The surface that the binder covered on molybdopterin converting factor subunit 1 from Sphingomonas sp. was made of several strands and their neighbouring loops. It combined a patch of nonpolar side chains with arginines and acidic residues. The binder was an 86-residue helical miniprotein. All structures and binding outcomes described here were computed, and none was measured.

Target sequence: MRLLYFGRLAEVAGSRGGEVAVPDGIATVAALRDWIDREQPELGAALAGSTVRVVIADAYAADDHPLAGVTEIAFIPPVSGG

Starting binder sequence: SRRAAAARARRILRRARRTGNYRAARRELLRLRRRFLASLAFSGSSSSSPSLSLRYVLVFFAVVGMSVERGEEGVPDALFDDVVRQ

Predicted complex (target, then binder):
Amino acid sequence: MRLLYFGRLAEVAGSRGGEVAVPDGIATVAALRDWIDREQPELGAALAGSTVRVVIADAYAADDHPLAGVTEIAFIPPVSGG
Amino acid sequence: SRRAAAARARRILRRARRTGNYRAARRELLRLRRRFLASLAFSGSSSSSPSLSLRYVLVFFAVVGMSVERGEEGVPDALFDDVVRQ
């Protein structure tokens, strides 16, 4: 599964993204946020804000969106001035 | 170029917000995406998996398209900057 980080999120993650082996027990977007929080606490905190959006298959995904068959997830920082 | 594509996408979004014609803007964005993808195929990449910069551009177009479709708030400037920096 490919994870992509945009803007400030990439700086916090230390990378723009890449292929990540997500454990099979991680079934939803919410579970993925929790897993990232465990692996990289600073990144997990940055993703926990309700203003960070998630894009799957060219659409915004809710926290209950299933990850089965998902090949890519993008984290989009909130809209802010400048 | 990615810089030119980002600048054009930004102009398409601004025009849509001004005129309210989001359907036309969506068509223009899809056309821009198609042209950009065609230019990447010309570069001759034979990788078995898509490059990170290609994925960034595709997500960028998806986000801009959703902003246009919903007729609302701007796209984060960081997305435009990320696409240029790829």
């Amino acid at each position: 599964m490919r994870l992509l980080y945009f803007g400030r999120l990439a700086e916090v993650a230390g990378s723009r993204g890449g292929e990540v082996a997500v454990p099979d027990g991680i079934a939803t977007v919410a579970a993925l946020r929790d897993w990232i929080d465990r692996e990289q606490p600073e990144l997990g905190a940055a993703l926990a804000g309700s203003t960070v959006r998630v894009v799957i298959a060219d659409a915004y995904a809710a926290d209950d969106h299933p990850l089965a068959g998902v090949t890519e997830i993008a984290f989009i920082p909130p809209v802010s001035g400048g | 170029s990615r810089r030119a594509a980002a600048a054009r996408a930004r102009r398409i979004l601004r025009r849509a917000r001004r005129t309210g014609n989001y359907r036309a803007a969506r068509r223009e964005l899809l056309r821009l995406r198609r042209r950009f993808l065609a230019s990447l195929a010309f570069s001759g990449s034979s990788s078995s998996s898509p490059s990170l910069s290609l994925r960034y551009v595709l997500v960028f177009f998806a986000v801009v398209g959703m902003s246009v479709e919903r007729g609302e708030e701007g796209v984060p400037d960081a997305l435009f900057d990320d696409v240029v920096r790829q």

The starting design met the target mainly through its third and fourth helices. In each round, a set of mutations was applied to the best design so far and the variant was compared with it.

Round 1 combined Ala62His, Met66Asn, Pro76Phe and Asp77Asn. On the third helix, Ala62 had rested on target Asp58, and Met66 on target Asp58, Ala59 and Tyr60. On the fourth, Pro76 had touched target Pro78 and Val79, while Asp77 had no lasting contact. The set appeared strongly unfavorable to predicted binding and was dropped. No reliable bound arrangement emerged, so the cause was uncertain, although the larger rings at 62 and 76 may have fitted poorly.

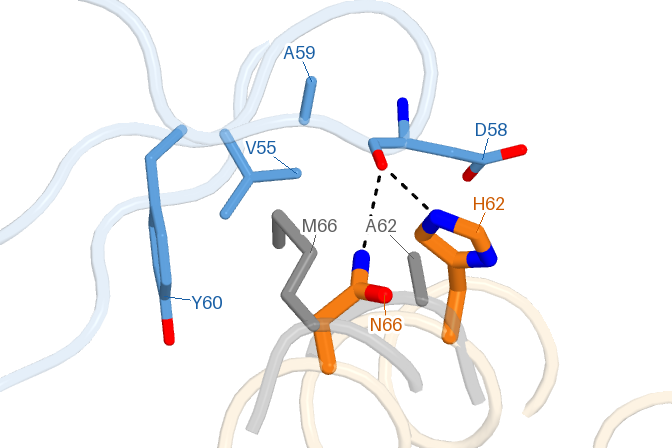
Met66Asn and Ala62His near target Val55, Asp58, Ala59 and Tyr60, with old side chains gray, new ones orange and target residues blue. Throughout, dashed lines are the polar contacts of just the one model drawn; the text counts only contacts that most of the models share.

Round 2 made Ala62Gln, Ala78Gly and Leu79Glu. Ala62 had lain against target Asp58, Ala78 had grazed target Gly7 and Pro77, and Leu79 had sat on target Phe6, Ile76 and Pro77. The predicted consequence was weaker binding, and the variant was set aside. It could not be placed on the target with confidence. A carboxylate on that nonpolar patch would be costly to strip of water, and glycine may also have loosened the helix.

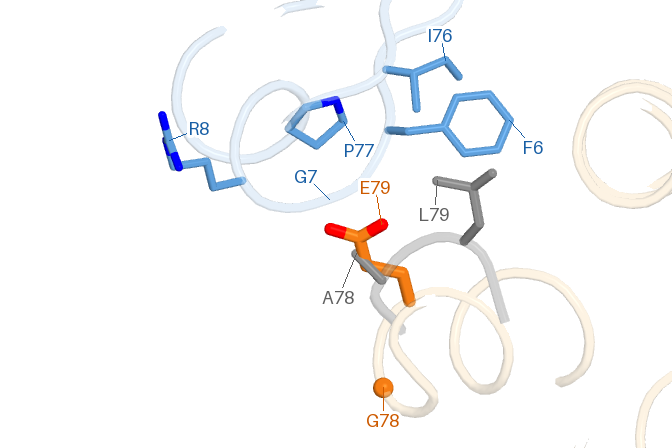
Leu79Glu and Ala78Gly near target Phe6, Gly7, Arg8, Ile76 and Pro77.

Round 3 brought Gly65Ile, Met66Leu and Glu73Pro. Gly65 had no regular partner, Met66 had covered target Asp58, Ala59 and Tyr60, and Glu73 had brushed target Arg53. When these were introduced, predicted binding was improved, and all three were carried forward. Leu66 stayed on target Ala59 and Tyr60, while Ile65 and Pro73 made no stable contact. Binder Arg70 now lay on target Tyr60, albeit near the like-charged target Arg53, with which binder Glu72 formed a salt bridge. A steadier helix end and loop may have positioned these residues better.

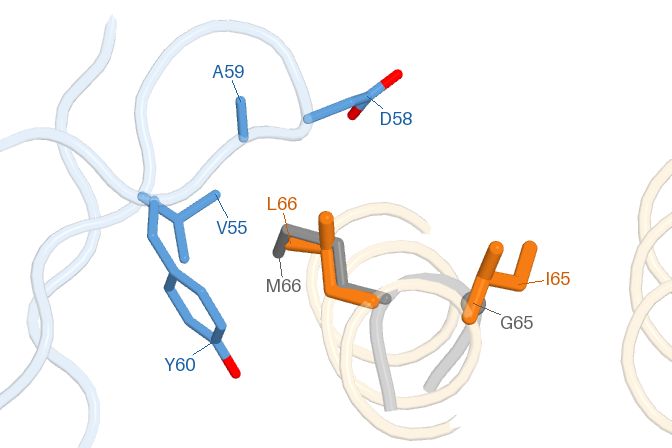
Met66Leu and Gly65Ile near target Val55, Asp58, Ala59 and Tyr60.

Round 4 paired Ala62Tyr, at the contact with target Asp58, with Arg85Gln, where the arginine had only skimmed target Arg16. Introducing them decreased predicted affinity, and neither was kept. Gln85 remained marginal. Tyr62 spread over target Val55, Asp58, Ala59 and Tyr60 and hydrogen-bonded to the backbone of the last. However, binder Leu66 lost target Ala59, Arg70 lost target Tyr60 and Leu79 lost target Ile76. The large ring seemed to gain its contacts at the expense of other residues.

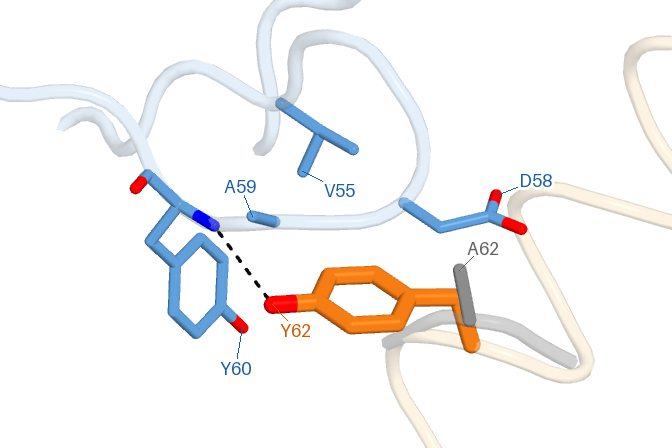
Ala62Tyr near target Val55, Asp58, Ala59 and Tyr60.

Round 5 made Arg33Asn, Arg55Ile and Val59Leu. Arg33 had been at the fringe of target Asp58. Arg55 had lain against target Arg2, despite their like charges, and formed a salt bridge with target Glu72. Val59 had sat on target Phe6 and Ala74. In the modelled complex, this was a strongly affinity-reducing change, and it was discarded. No dependable pose was found. Leucine may have been too long for the valine's site, and isoleucine offered no polar group to the charged target residues beside it.

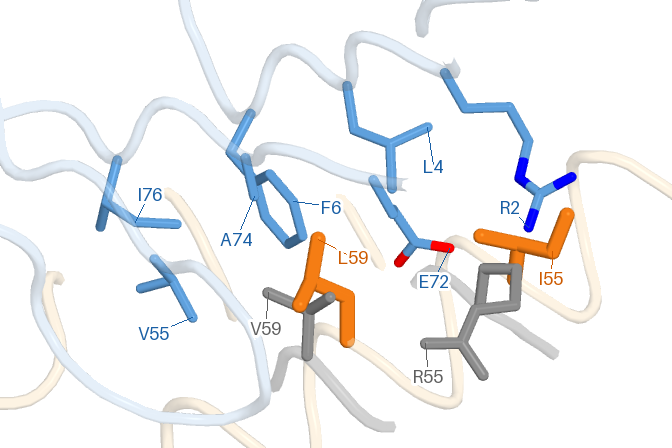
Val59Leu and Arg55Ile near target Arg2, Leu4, Phe6, Val55, Glu72, Ala74 and Ile76.

Round 6 combined Arg55Ser, at the contact with target Arg2 and Glu72, and Leu66Gln, at the contact with target Ala59 and Tyr60. When these entered the best design so far, predicted binding held steady, and they were not adopted. Ser55 hydrogen-bonded to both of the arginine's partners. Gln66 preserved the leucine's packing and added a hydrogen bond to the backbone of target Tyr60. These bonds, and relief from like-charge repulsion, may have offset the lost salt bridge.

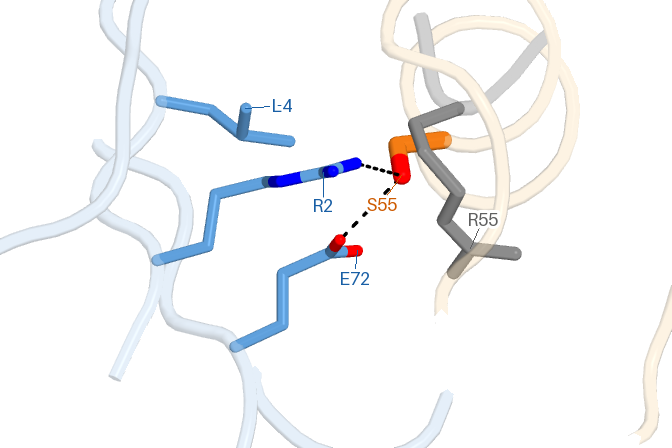
Arg55Ser near target Arg2, Leu4 and Glu72.

Round 7 tested Arg33Ile, Leu66Gly and Gln86Asp. Arg33 and Gln86 had only grazed target Asp58 and Arg16, respectively, whereas Leu66 had packed against target Ala59 and Tyr60. The set appeared unfavorable to predicted binding and was rejected. None of the new residues held a contact, and binder Arg55 no longer packed against target Arg2. Removing the side chain at 66 was the likeliest cause, since it left that part of the target uncovered.

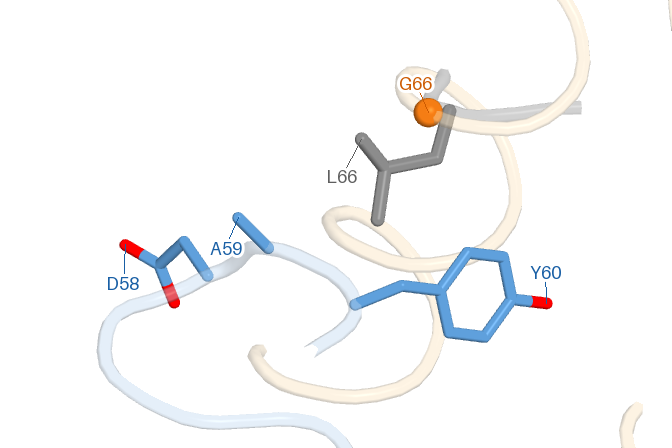
Leu66Gly near target Asp58, Ala59 and Tyr60.

Round 8 made Ala62Lys, Arg70Val and Asp77Asn. Ala62 had touched target Asp58, Arg70 had lain on target Tyr60 near Arg53, and Asp77 had no partner. Binding was computed to worsen, so the design was left as it was. Lys62 moved to target Ala57 instead of pairing with target Asp58. Val70 and Asn77 made no lasting contact, and the salt bridge from binder Glu72 to target Arg53 disappeared. Valine was probably too short to reach the tyrosine ring.

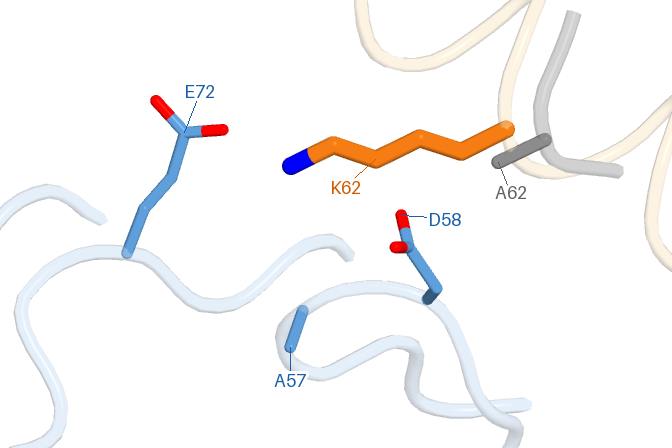
Ala62Lys near target Ala57, Asp58 and Glu72.

Round 9 introduced Asn21Gly, Leu54Asp, Tyr56Phe and Phe60Tyr. Of the old residues, only Tyr56 had engaged the target, lying on Leu4, Phe6 and Arg16 and hydrogen-bonding to the backbone of Tyr5 and Arg16. With these in place, predicted binding was improved, and all four were retained. Phe56 gave up the hydrogen bonds but packed against target Leu4, Tyr5, Phe6 and Arg16, and binder Leu52 gained contact with target Leu4. Ring packing thus seemed to matter more than the hydroxyl, although the other mutations, still out of contact, could have acted through the fold.

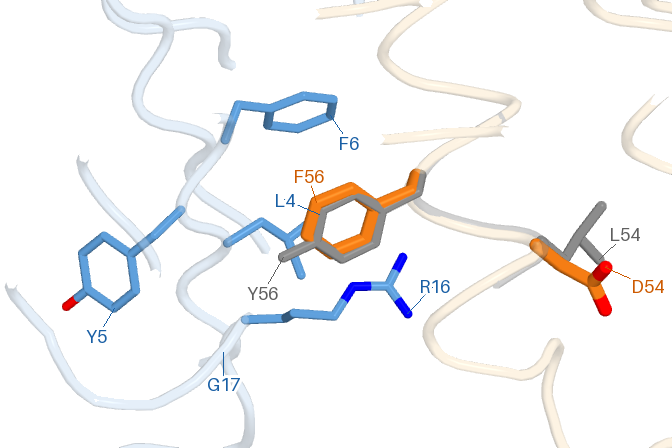
Tyr56Phe and Leu54Asp near target Leu4, Tyr5, Phe6, Arg16 and Gly17.

Round 10 paired Val63Asn with Arg70Val. The old residues had rested on target Ile76 and Tyr60, respectively. Introducing the pair lowered predicted affinity, and it was not kept. Asn63 still touched target Ile76, but an amide is a poor partner for a hydrocarbon side chain. Val70 again failed to reach the target. Either defect could have accounted for the loss.

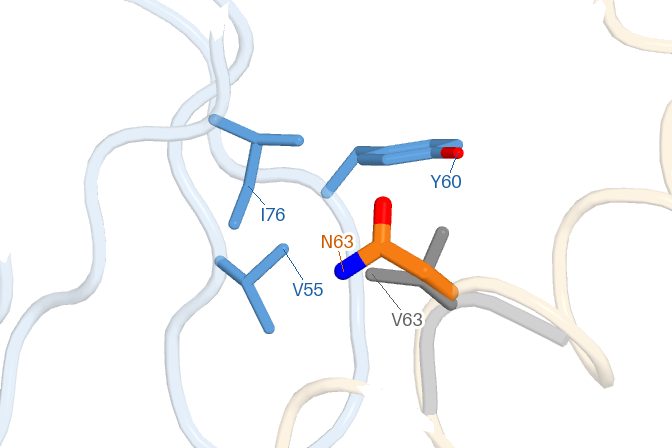
Val63Asn near target Val55, Tyr60 and Ile76.

Round 11 made Phe56Leu, Val59Asp and Glu72Arg. Phe56 had covered target Leu4, Tyr5, Phe6 and Arg16, Val59 had touched target Phe6 and Ala74, and binder Glu72 had paired with target Arg53. For the modelled complex, this was a sharply affinity-reducing change, and it was abandoned. No trustworthy pose remained to inspect. The variant had lost an aromatic ring, put a charge at a nonpolar contact and reversed the charge facing target Arg53, and each could have contributed.

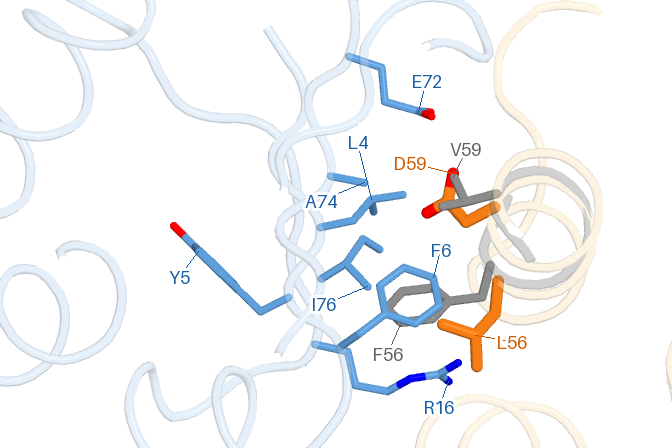
Val59Asp and Phe56Leu, overlaid on the earlier design's pose, near target Leu4, Tyr5, Phe6, Arg16, Glu72, Ala74 and Ile76.

Round 12 combined Leu52Tyr, Val63Ile, Pro76Phe and Leu79Tyr. Leu52 had touched target Leu4 and Gly17, Val63 target Ile76, Pro76 target Val79, and Leu79 target Phe6 and Ile76. When these were introduced, predicted binding declined, and none was adopted. Tyr52 shifted to target Arg2 and Gly18 and hydrogen-bonded to the backbone of target Glu19, while Phe76 lost contact. Ile63 added target Phe6. Tyr79 added target Pro77 and Val79, with a hydrogen bond to the Pro77 backbone. The wider contacts did not explain the decline, though the bulkier residues may have strained the fit.

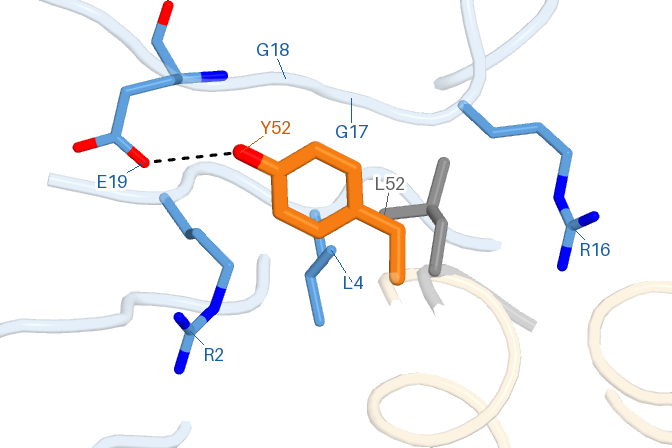
Leu52Tyr near target Arg2, Leu4, Arg16, Gly17, Gly18 and Glu19.

Round 13 made Phe56Gln, Leu66Phe, Arg70Leu and Pro76Leu. Phe56 had lain across target Leu4, Tyr5, Phe6 and Arg16, Leu66 on target Ala59 and Tyr60, Arg70 on target Tyr60, and Pro76 on target Val79. The combination appeared highly unfavorable to predicted binding and was dropped. Gln56 retained only target Phe6 and Arg16. Phe66 extended to target Asp58, but Leu70 merely brushed target Tyr60 and Leu76 had no stable partner. Thinner packing, especially at 56, was a plausible cause.

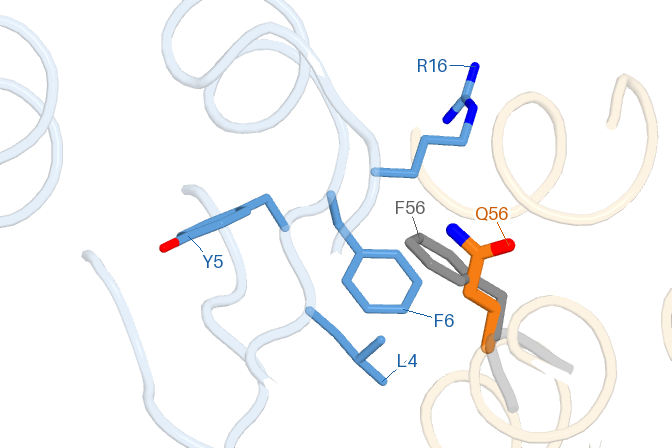
Phe56Gln near target Leu4, Tyr5, Phe6 and Arg16.

Round 14 paired Phe42Ala, in the second helix, with Pro50Tyr, in the loop before the third. Neither old residue had maintained contact with the target. The computed consequence was better binding, and both were carried forward. The new residues also stayed clear of the target, so the contacts offered no explanation. An effect on the binder's own conformation was possible.

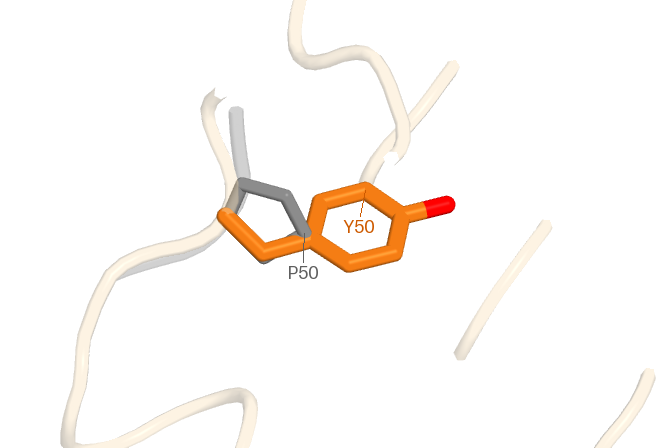
Pro50Tyr, with no target residue close enough to be drawn.

Round 15 combined Arg55Lys and Phe56Trp. Arg55 had adjoined target Arg2 and paired with target Glu72, and Phe56 had covered target Leu4, Tyr5, Phe6 and Arg16. When both were introduced, predicted binding was greatly weakened, and they were rejected. Lys55 kept the salt bridge and stayed near target Arg2 without packing against it. Trp56 lost target Leu4, and binder Asp82 no longer rested on target Phe6. The larger indole may have fitted poorly, although the lysine could not be excluded as a cause.

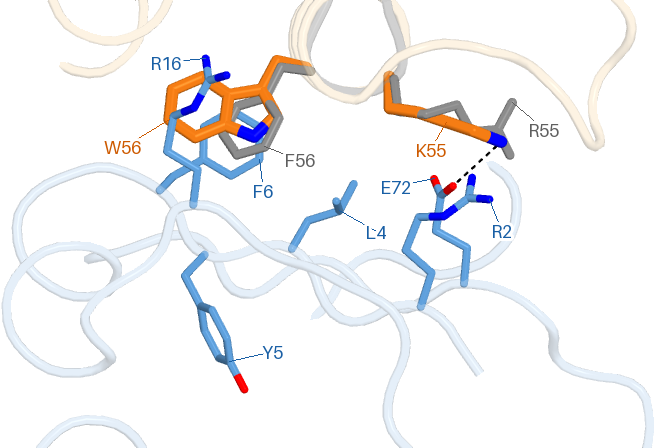
Phe56Trp and Arg55Lys near target Arg2, Leu4, Tyr5, Phe6, Arg16 and Glu72.

Round 16 made Leu58Phe, Leu66Tyr and Leu79His. Leu58 had skimmed target Asp58, Leu66 had sat on target Ala59 and Tyr60, and Leu79 on target Phe6 and Ile76. Introducing the set greatly decreased predicted affinity, and it was discarded. Phe58 stayed peripheral. Tyr66 kept target Tyr60 and hydrogen-bonded to target Arg53, but left target Ala59. His79 kept the leucine's partners and added target Pro77. The contacts hardly explained so large a loss, though a polar ring may have suited the nonpolar patch less well than leucine.

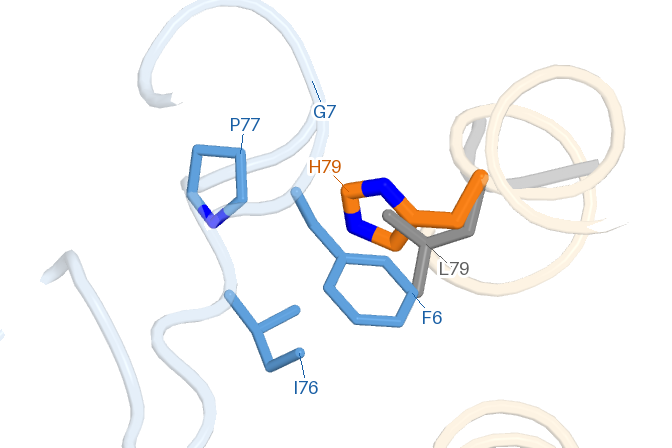
Leu79His near target Phe6, Gly7, Ile76 and Pro77.

Round 17 introduced Leu32Ala in the second helix, with Ser45Leu and Ser47Pro in the following loop. None of the old residues had a lasting target contact. In the modelled complex, this was an affinity-enhancing change, and all three were kept. The replacements were also out of contact, so any benefit was presumably indirect, perhaps from proline stiffening a serine-rich loop.

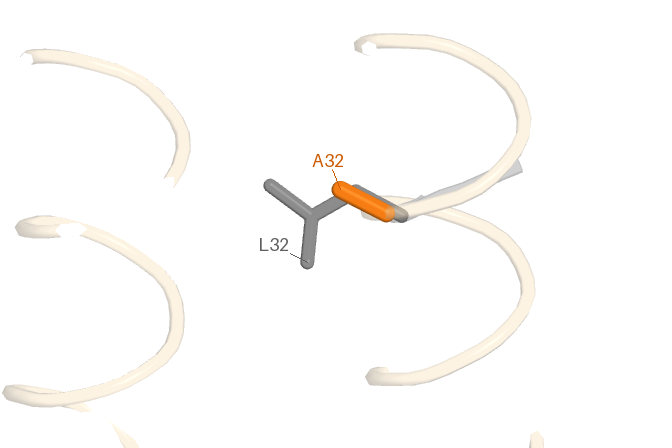
Leu32Ala, with no target residue close enough to be drawn.

The round 17 variant was the best overall and carried the mutations of rounds 3, 9, 14 and 17. It had a confidently modelled interface and was predicted to bind far better than the starting design.

Final binder sequence: SRRAAAARARRILRRARRTGGYRAARRELLRARRRFLASLAASGLSPSSYSLSDRFVLVYFAVVILSVERGEPGVPDALFDDVVRQ

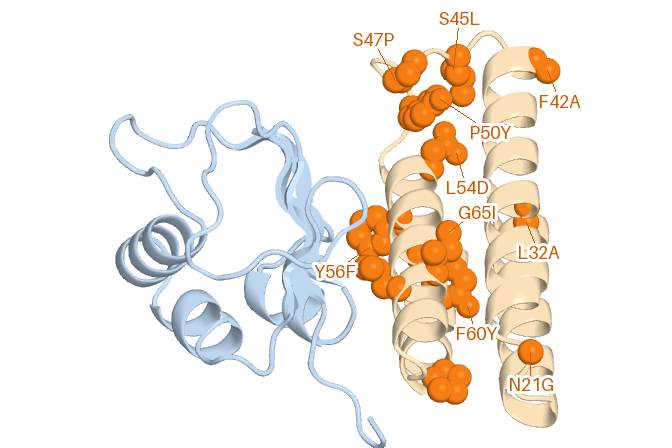
The whole final complex, with the target pale blue, the binder pale orange and side chains that differ from the start as orange spheres.

Because mutations were always tested in groups, preferences at single positions remained inferences. The predictions favored a nonpolar core of modest bulk around target Leu4, Phe6, Ala74 and Ile76, supplied by binder Leu52, Phe56, Val59, Val63 and Leu79. Phenylalanine suited position 56, where variants carrying leucine, glutamine or tryptophan all fared much worse. At the target's Asp58 to Tyr60 loop, the predictions favored a small alanine at 62, a medium-sized side chain at 66 (leucine, with glutamine apparently tolerated) and a long arginine at 70.

Polar contacts bordered this core in the final model. Binder Arg33, Arg55 and Glu72 formed salt bridges with target Asp58, Glu72 and Arg53, respectively, although serine also seemed acceptable at 55. Binder Ser53 hydrogen-bonded to target Arg16, and binder Asp82 to the backbone of target Gly7. The predictions disfavored variants with charged or polar residues at 59, 63 or 79, larger residues at 62, or glycine or aromatic rings at 66. They did not reliably reward extra contacts from bulkier side chains, but did favor some changes to the binder's helices and loops away from the target.